The target is the HTH-type transcriptional regulator CymR, from Bacillota.

Target sequence: MKLSTRGRYGLKAMVDLSVEYGRGRLAVSALAEKQGISDAYLEQLIGVLKRAGLVRSSRGAQGGYTLSRPPEQISVEEVLRALEGTTDLIDCVGVDSVDCESACSCSARPLWLKLQSRINEVLKTTTLKDMADDYTVQKRRNENEENLS

Starting minibinder sequence: SEIVDLSKINAHYVKFKGVYIAEFELVRDGKLYEVVFDVDLKKRTVYLTVVDEDGNIVSSLHSDARIERDGDIVIVYIDGEPIVRMNLKLFKEQ

Backbone model:
């Protein structure tokens, strides 16, 4: 699995939507400004996530976006699969590994399968709520440290 | 030449609401960068985002651009310098 800019910023956007879930909607421009990327790029990523059923528009595109389900019901694996197409570490550990003619699949494949299993476990058991909660806790700690003189 | 020819590299090409978006990797001084390049041909604007291996944005540019177009071939200029050559046929409508 290669975590591209698509995966990185698409996941960041989903965490931001998770933090605000149930509190209203977020416009693309606000999310893009927070992330430091273009409106067009972020809207394209949201389009991918929307087609995957992870995001919905709230009463017109101007009204913003929200998660389609509660953040505790959406795994990081689902998000990254939608953005990257796969969560396989390399081709020889994927569903089609029997078609791989790569020399690396002969002697190193047991290691890749072991790593893939641990990656799958982490991605499937980590929810957007877990990430949003961790972010909220870290933000509070940073604010408390800034208040100490 | 420092122009980036998108037809000679592996890039992810998307056309979205009239904006041409290319994502690609670039190696500079032995370091790997990811680049997101957006161009709006009608507004003649460019957005360029450069991300390092740690996922940090190390450069960001939003600028007016001069566009030279010959059929499907486009050359994008910033401040008089050609920066990107691209073939519009490679971009998939989304």
């Amino acid at each position: 699995m290669k975590l591209s800019t698509r995966g990185r910023y698409g996941l960041k956007a989903m965490v931001d939507l998770s933090v605000e879930y149930g509190r209203g909607r977020l416009a693309v421009s606000a999310l893009a400004e927070k992330q430091g990327i273009s409106d067009a790029y972020l809207e394209q990523l949201i389009g991918v996530l929307k087609r995957a059923g992870l995001v919905r528009s709230s009463r017109g595109a101007q009204g913003g976006y929200t998660l389609s389900r509660p953040p505790e019901q959406i795994s990081v694996e689902e998000v990254l699969r939608a953005l990257e197409g796969t969560t396989d570490l390399i081709d020889c550990v994927g569903v089609d590994s029997v078609d791989c003619e790569s020399a690396c699949s002969c002697s190193a494949r047991p290691l890749w399968l072991k790593l893939q299993s641990r990656i799958n476990e982490v991605l499937k058991t980590t929810t957007l709520k877990d990430m949003a909660d961790d972010y909220t806790v870290q933000k509070r700690r940073n604010e408390n440290e800034e208040n100490l003189s | 030449s420092e122009i980036v020819d998108l037809s000679k590299i592996n890039a992810h090409y998307v056309k979205f609401k009239g904006v041409y978006i290319a994502e690609f990797e670039l190696v500079r001084d032995g370091k790997l960068y990811e680049v997101v390049f957006d161009v709006d041909l009608k507004k003649r604007t460019v957005y360029l985002t450069v991300v390092d291996e740690d996922g940090n944005i190390v450069s960001s540019l939003h600028s007016d651009a001069r566009i030279e177009r010959d059929g499907d071939i486009v050359i994008v200029y910033i401040d008089g310098e050609p920066i990107v050559r691209m073939n519009l046929k490679l971009f998939k409508e989304q």

All structures and binding outcomes here come from a prediction model, and none has been measured in an experiment.

## Round 1: G55Q

The binder's loop residue G55 only grazes target R8, Y9 and K12. What happens when G55Q gives it a side chain?

The replacement is computed to be favorable and is carried forward. Q55 rests against target R8 and hydrogen-bonds to it, while binder E34 gains a salt bridge to the same arginine. Engaging R8 probably outweighs the contacts lost at target T5 and G36.

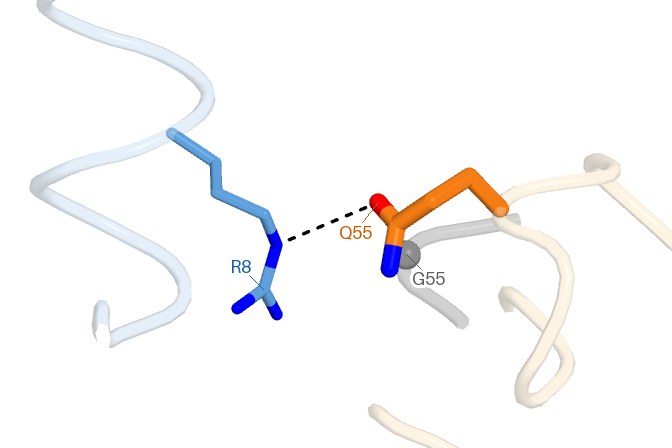
G55Q beside target R8, with the old residue in gray, the new side chain in orange and the target in blue. In every panel, a dashed line is a polar contact in that particular model; the text follows the consensus of the predictions, so the two can differ.

## Round 2: E34Y

On the binder's third strand, E34 hydrogen-bonds to target T5 and pairs with the charge of R8. How does E34Y fare?

It scores above the best design so far and takes its place. Y34 gives up both polar interactions and lies against target R8, suggesting that this position can do without a negative charge.

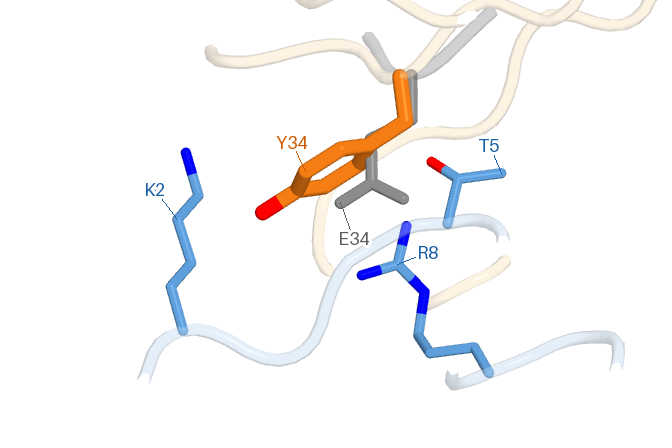
E34Y with target K2, T5 and R8.

## Round 3: Y47E

Binder Y47, on the fourth strand, sits against target I37 and S38. What does Y47E do?

It is predicted to be very harmful and is dropped. The model cannot place the binder reliably, perhaps because a charged carboxylate is a poor substitute for a ring beside the target's nonpolar I37.

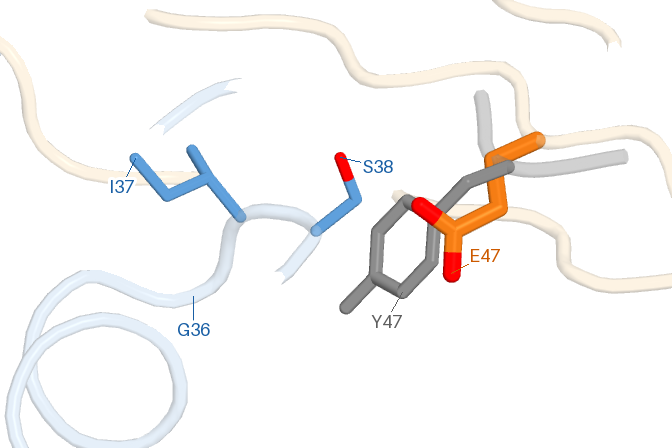
Y47E overlaid on the earlier pose, with target G36, I37 and S38.

## Round 4: V27E+D38E+I57S

Binder V27, on the second strand, has no lasting target contact. Third-strand D38 hydrogen-bonds to target S38, and loop residue I57 touches target G36. What comes of V27E+D38E+I57S?

This variant is far less likely to bind, by the model, and is set aside. No dependable binding arrangement emerges, so the cost cannot be traced to one replacement.

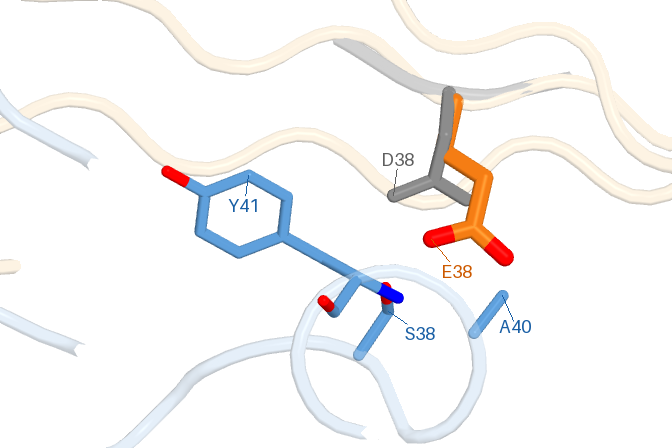
D38E overlaid on the earlier pose, with target S38, A40 and Y41.

## Round 5: Y47R

With Y47R, how does arginine compare with the binder tyrosine that covers target I37 and S38?

The result is expected to be a weaker binder, so Y47 stays. R47 reaches the same residues, but contacts shift elsewhere, and binder E25 loses its salt bridge to target K2. Together with Y47E, this suggests that the patch prefers an uncharged ring to either charge.

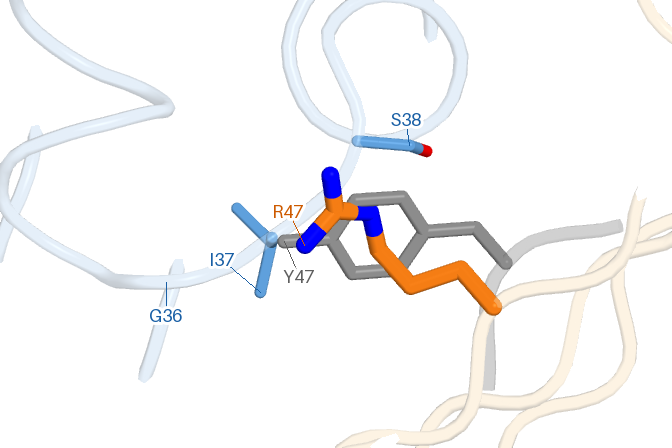
Y47R with target G36, I37 and S38.

## Round 6: F16W

On the binder's first strand, F16 leans on target E43 and Q44. What is the effect of enlarging its ring with F16W?

The change is computed to be strongly unfavorable and is discarded. W16 touches the same pair, while neighboring binder K17 loses its salt bridge to target E43. The extra bulk may disturb the local fit, though the contacts hardly explain so large a drop.

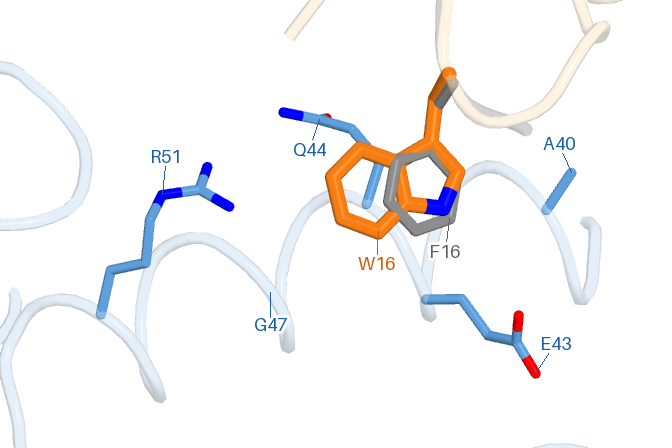
F16W with target A40, E43, Q44, G47 and R51.

## Round 7: D38T+Y47L+Q94F

Binder D38 and Y47 both meet target S38, and Y47 also covers target I37. At the binder's C-terminus, Q94 hydrogen-bonds to the side chain and backbone of target Q44. How does D38T+Y47L+Q94F compare?

It scores far below the best design so far and is not kept. Its placement is uncertain. Phenylalanine cannot make glutamine's side-chain hydrogen bonds, but either accompanying replacement could matter too.

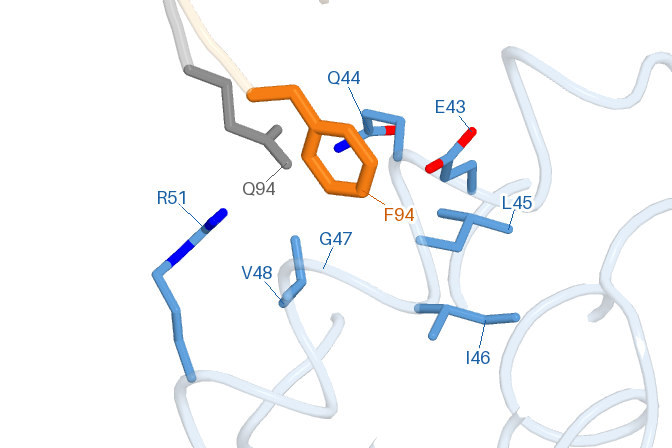
Q94F overlaid on the earlier pose, near target Q44, V48 and R51.

## Round 8: Y34F+Q55G+E81H

Binder Y34 and Q55 both touch target R8, while E81, on the eighth strand, has no regular partner on the target. What follows from Y34F+Q55G+E81H?

The set is predicted to be harmless but no improvement, so it is not adopted. F34 rests on target T5, G55 makes little contact, and H81 stays uninvolved. A new hydrogen bond from binder E23 to target T5 may help offset the lost packing on R8.

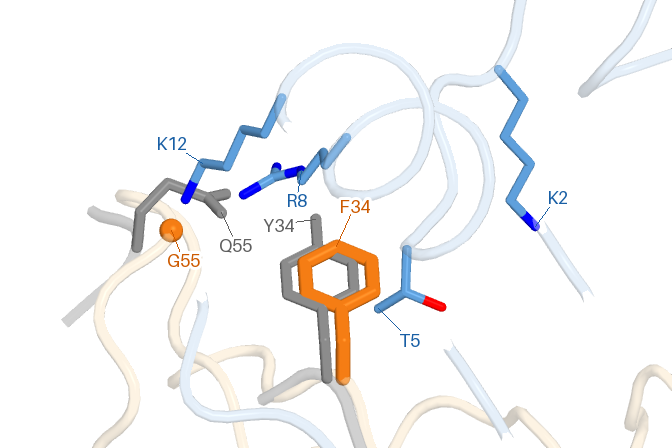
Y34F+Q55G with target K2, T5, R8 and K12.

## Round 9: F16G+I21F+Y34F

Binder F16 covers target E43 and Q44, second-strand I21 meets target Y41 and Q44, and binder Y34 touches target R8. Where does F16G+I21F+Y34F lead?

The model expects a much weaker binder, with no trustworthy pose, and the set is dropped. Removing the F16 side chain plausibly leaves a gap, although that change is not tested alone.

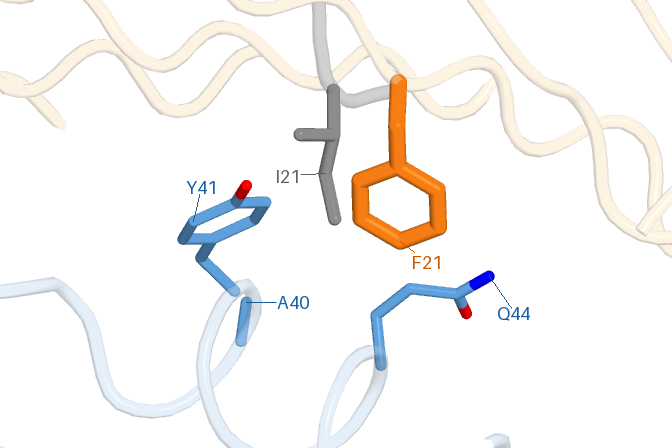
I21F with target A40, Y41 and Q44.

## Round 10: H12Q+E25W+Q94S

The binder's first-strand H12 lies against target R6, its second-strand E25 forms a salt bridge with target K2, and its Q94 bonds to target Q44. What does H12Q+E25W+Q94S bring?

Binding becomes far less likely, by the model, and the best design so far stands. No clear pose is available to inspect, but losing a charge pair and shortening a hydrogen-bonding side chain could both contribute.

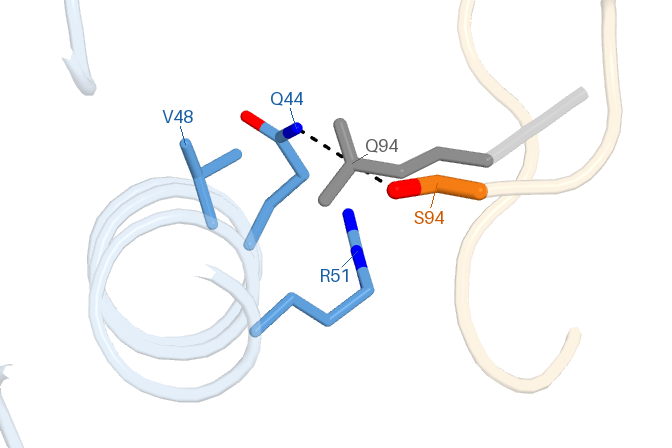
Q94S with target Q44, V48 and R51.

## Round 11: Q94M

Binder Q94 both touches target Q44 and hydrogen-bonds to it. How does Q94M, similar in size but nonpolar, perform?

It is predicted to be harmful, so glutamine remains. M94 nestles against target Q44 and V48 without the hydrogen bonds. Those bonds seem to be worth more than the added hydrophobic contact.

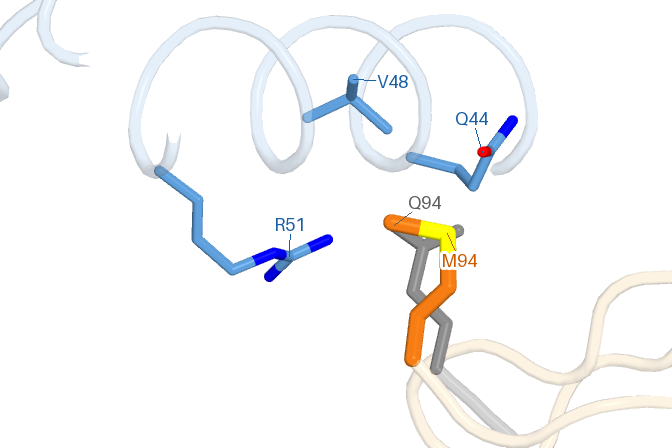
Q94M with target Q44, V48 and R51.

## Round 12: I21N+D38A+Q55E

Binder I21 contacts target Y41 and Q44, binder D38 bonds to target S38, and binder Q55 rests on target R8. What is the verdict on I21N+D38A+Q55E?

The combination is computed to be highly unfavorable and is left behind, with its position on the target unresolved. E55 could in principle pair with R8, but losing a nonpolar side chain at 21 and a hydrogen-bond acceptor at 38 may cost more.

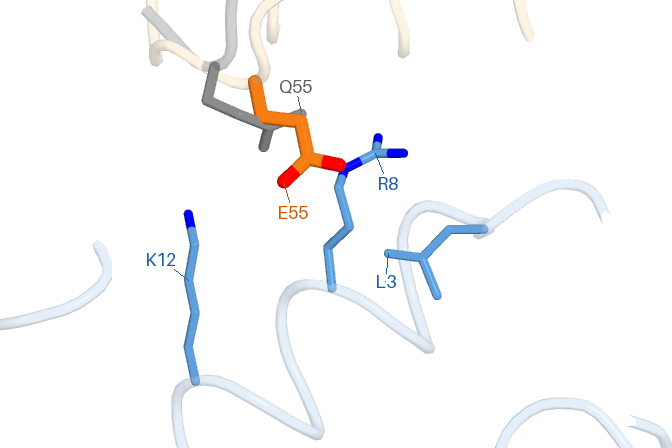
Q55E overlaid on the earlier pose, with target L3, R8 and K12.

## Round 13: F16K+E23D+Q55G

On the binder's second strand, E23 makes a salt bridge to target R6 and a hydrogen bond to target Y41. Binder F16 meets target E43 and Q44, and binder Q55 meets target R8. How does F16K+E23D+Q55G turn out?

It scores far below the best design so far and is discarded. The model finds no convincing fit. Since Q55G was tolerated in round 8's combination, the lost ring and the shortened acid are the likelier causes.

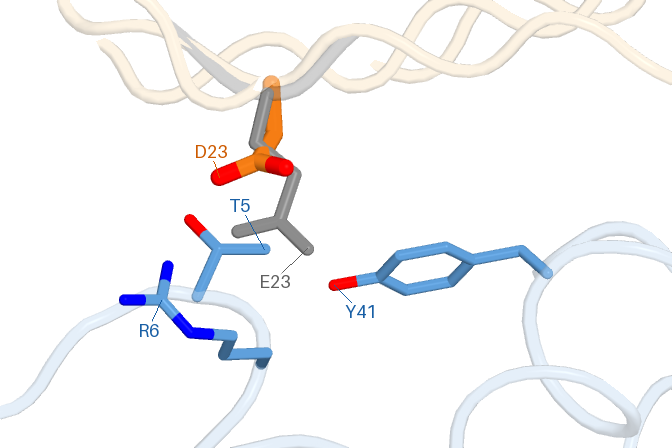
E23D overlaid on the earlier pose, with target T5, R6 and Y41.

## Round 14: F16L+E25Q+Q55K

F16L+E25Q+Q55K changes the binder's ring on target E43 and Q44, its acid paired with target K2, and its glutamine beside target R8. What does the model make of it?

The set is predicted to be very harmful and goes no further. Without a reliable pose, the reason is open: reduced packing, a missing salt bridge and repulsion between binder K55 and target R8 are all possible.

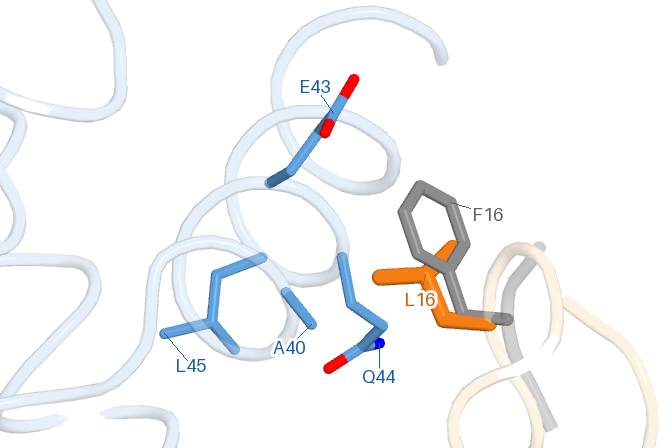
F16L overlaid on the earlier pose, with target A40, E43, Q44 and L45.

## Round 15: H12Y+I21F+V36I

Binder H12 touches target R6, binder I21 touches target Y41 and Q44, and third-strand V36 touches target T5 and Y41. What happens when H12Y+I21F+V36I enlarges all three?

The variant is expected to be a stronger binder and becomes the best design so far. Y12 stays on target R6, F21 additionally reaches target A40 as binder V19 loses it, and I36 extends to target Y9. Fuller packing may explain the shared gain. I21F also appeared in round 9, a reminder that a poor combination need not condemn each member.

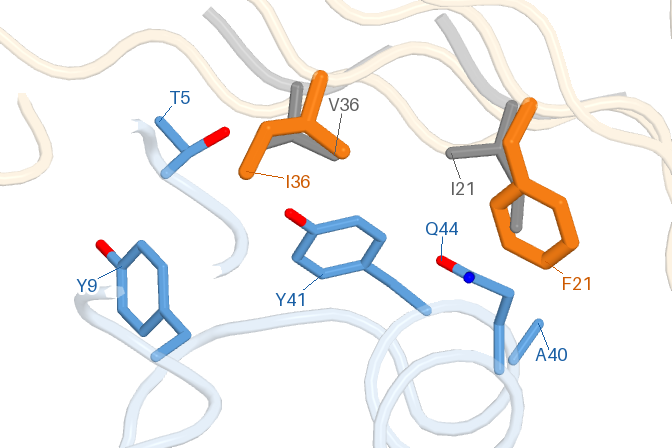
I21F+V36I with target T5, Y9, A40, Y41 and Q44.

## Round 16: Y12H+I36V+I57S

Binder Y12 now covers target R6, binder I36 spans target T5, Y9 and Y41, and binder I57 meets target G36. How does Y12H+I36V+I57S fare?

By the model it is much less likely to bind, and it is rejected. No settled pose appears. Two replacements merely restore earlier residues, so suspicion falls on I57S, also present in round 4, though it is never isolated.

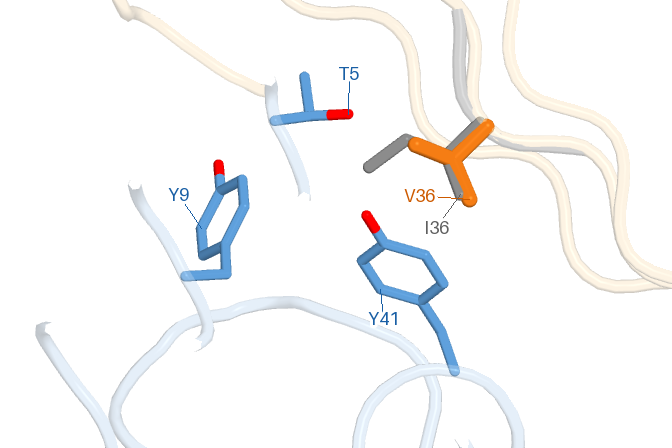
I36V overlaid on the earlier pose, with target T5, Y9 and Y41.

## Round 17: Y12H+Q55D+I57V

Binder Y12, Q55 and I57 rest on target R6, R8 and G36, respectively. What results from Y12H+Q55D+I57V?

It scores about level with the best design so far, which is retained. H12 hydrogen-bonds to target R6, D55 forms salt bridges with target R8 and K12, and V57 still reaches target G36. Binder I36 loses touch with target Y9, so gains and losses may cancel.

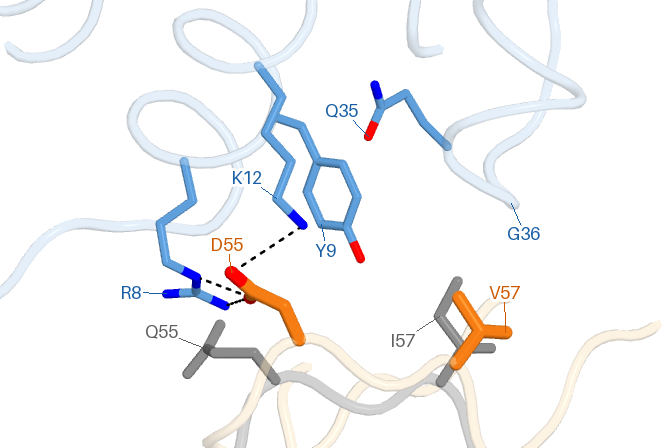
Q55D+I57V with target R8, Y9, K12, Q35 and G36.

## Round 18: N10G+Y34Q+D38E

The binder's loop residue N10 has no consistent target contact, its Y34 now lies on target K2 and T5, and its D38 bonds to target S38. What does N10G+Y34Q+D38E do?

The trio is computed to be favorable and is kept. Q34 still touches target T5 and adds a hydrogen bond to target R8, E38 preserves the bond to target S38, and G10 remains uninvolved. The new bond is a plausible contributor, but the three effects cannot be separated.

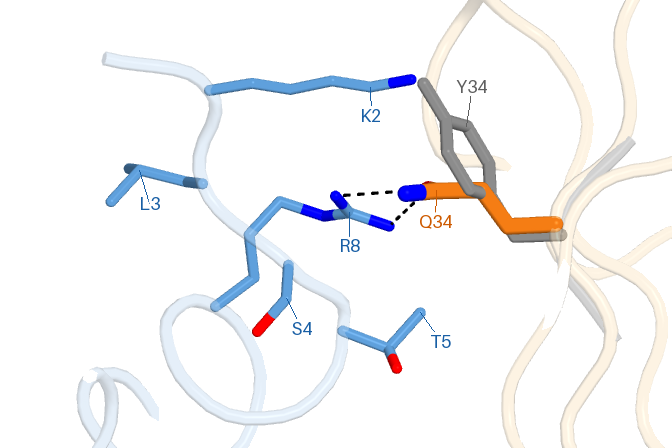
Y34Q with target K2, L3, S4, T5 and R8.

## What CymR wants from a binder

The best design overall comes from round 18. It carries N10G+H12Y+I21F+E34Q+V36I+D38E+G55Q, scores far above the start and has a confidently predicted interface.

Its sequence: SEIVDLSKIGAYYVKFKGVYFAEFELVRDGKLYQVIFEVDLKKRTVYLTVVDEDQNIVSSLHSDARIERDGDIVIVYIDGEPIVRMNLKLFKEQ

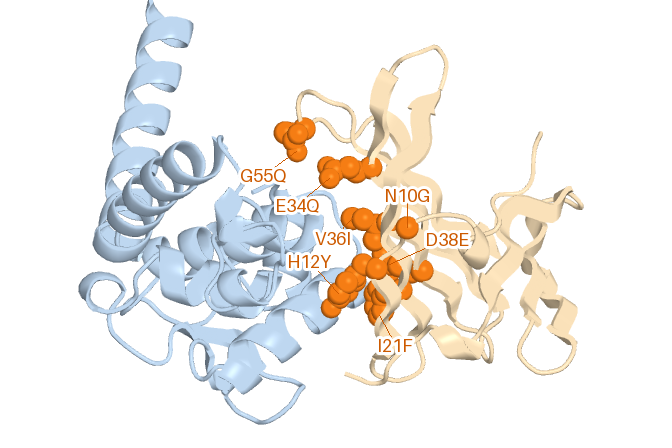
The whole final complex, with the target in pale blue, the binder in pale orange and side chains that differ from the start as orange spheres.

The predictions favor a sheet that lays nonpolar side chains against the target helix carrying A40, Y41, E43 and Q44. Binder V14, F16, F21 and I36 form that surface. Nearby, they favor tyrosine at binder position 47 and appear to accept isoleucine or valine at 57, against the target's G36 to S38 loop.

Around this packing, the favored design supplies polar partners. Binder E23 engages target T5, R6 and Y41, binder E25 pairs with target K2, and an acid at 38 bonds to target S38. Glutamines at binder positions 34 and 55 hold target R8, while another at 94 holds target Q44. Binder positions 12, 34 and 55 seem to allow some variety.

The clearest things to avoid in the binder are glutamate or arginine at 47, tryptophan at 16 and methionine at 94. Combined replacements also argue, less directly, against removing the ring at 16, altering the glutamates at 23 and 25, or placing serine at 57.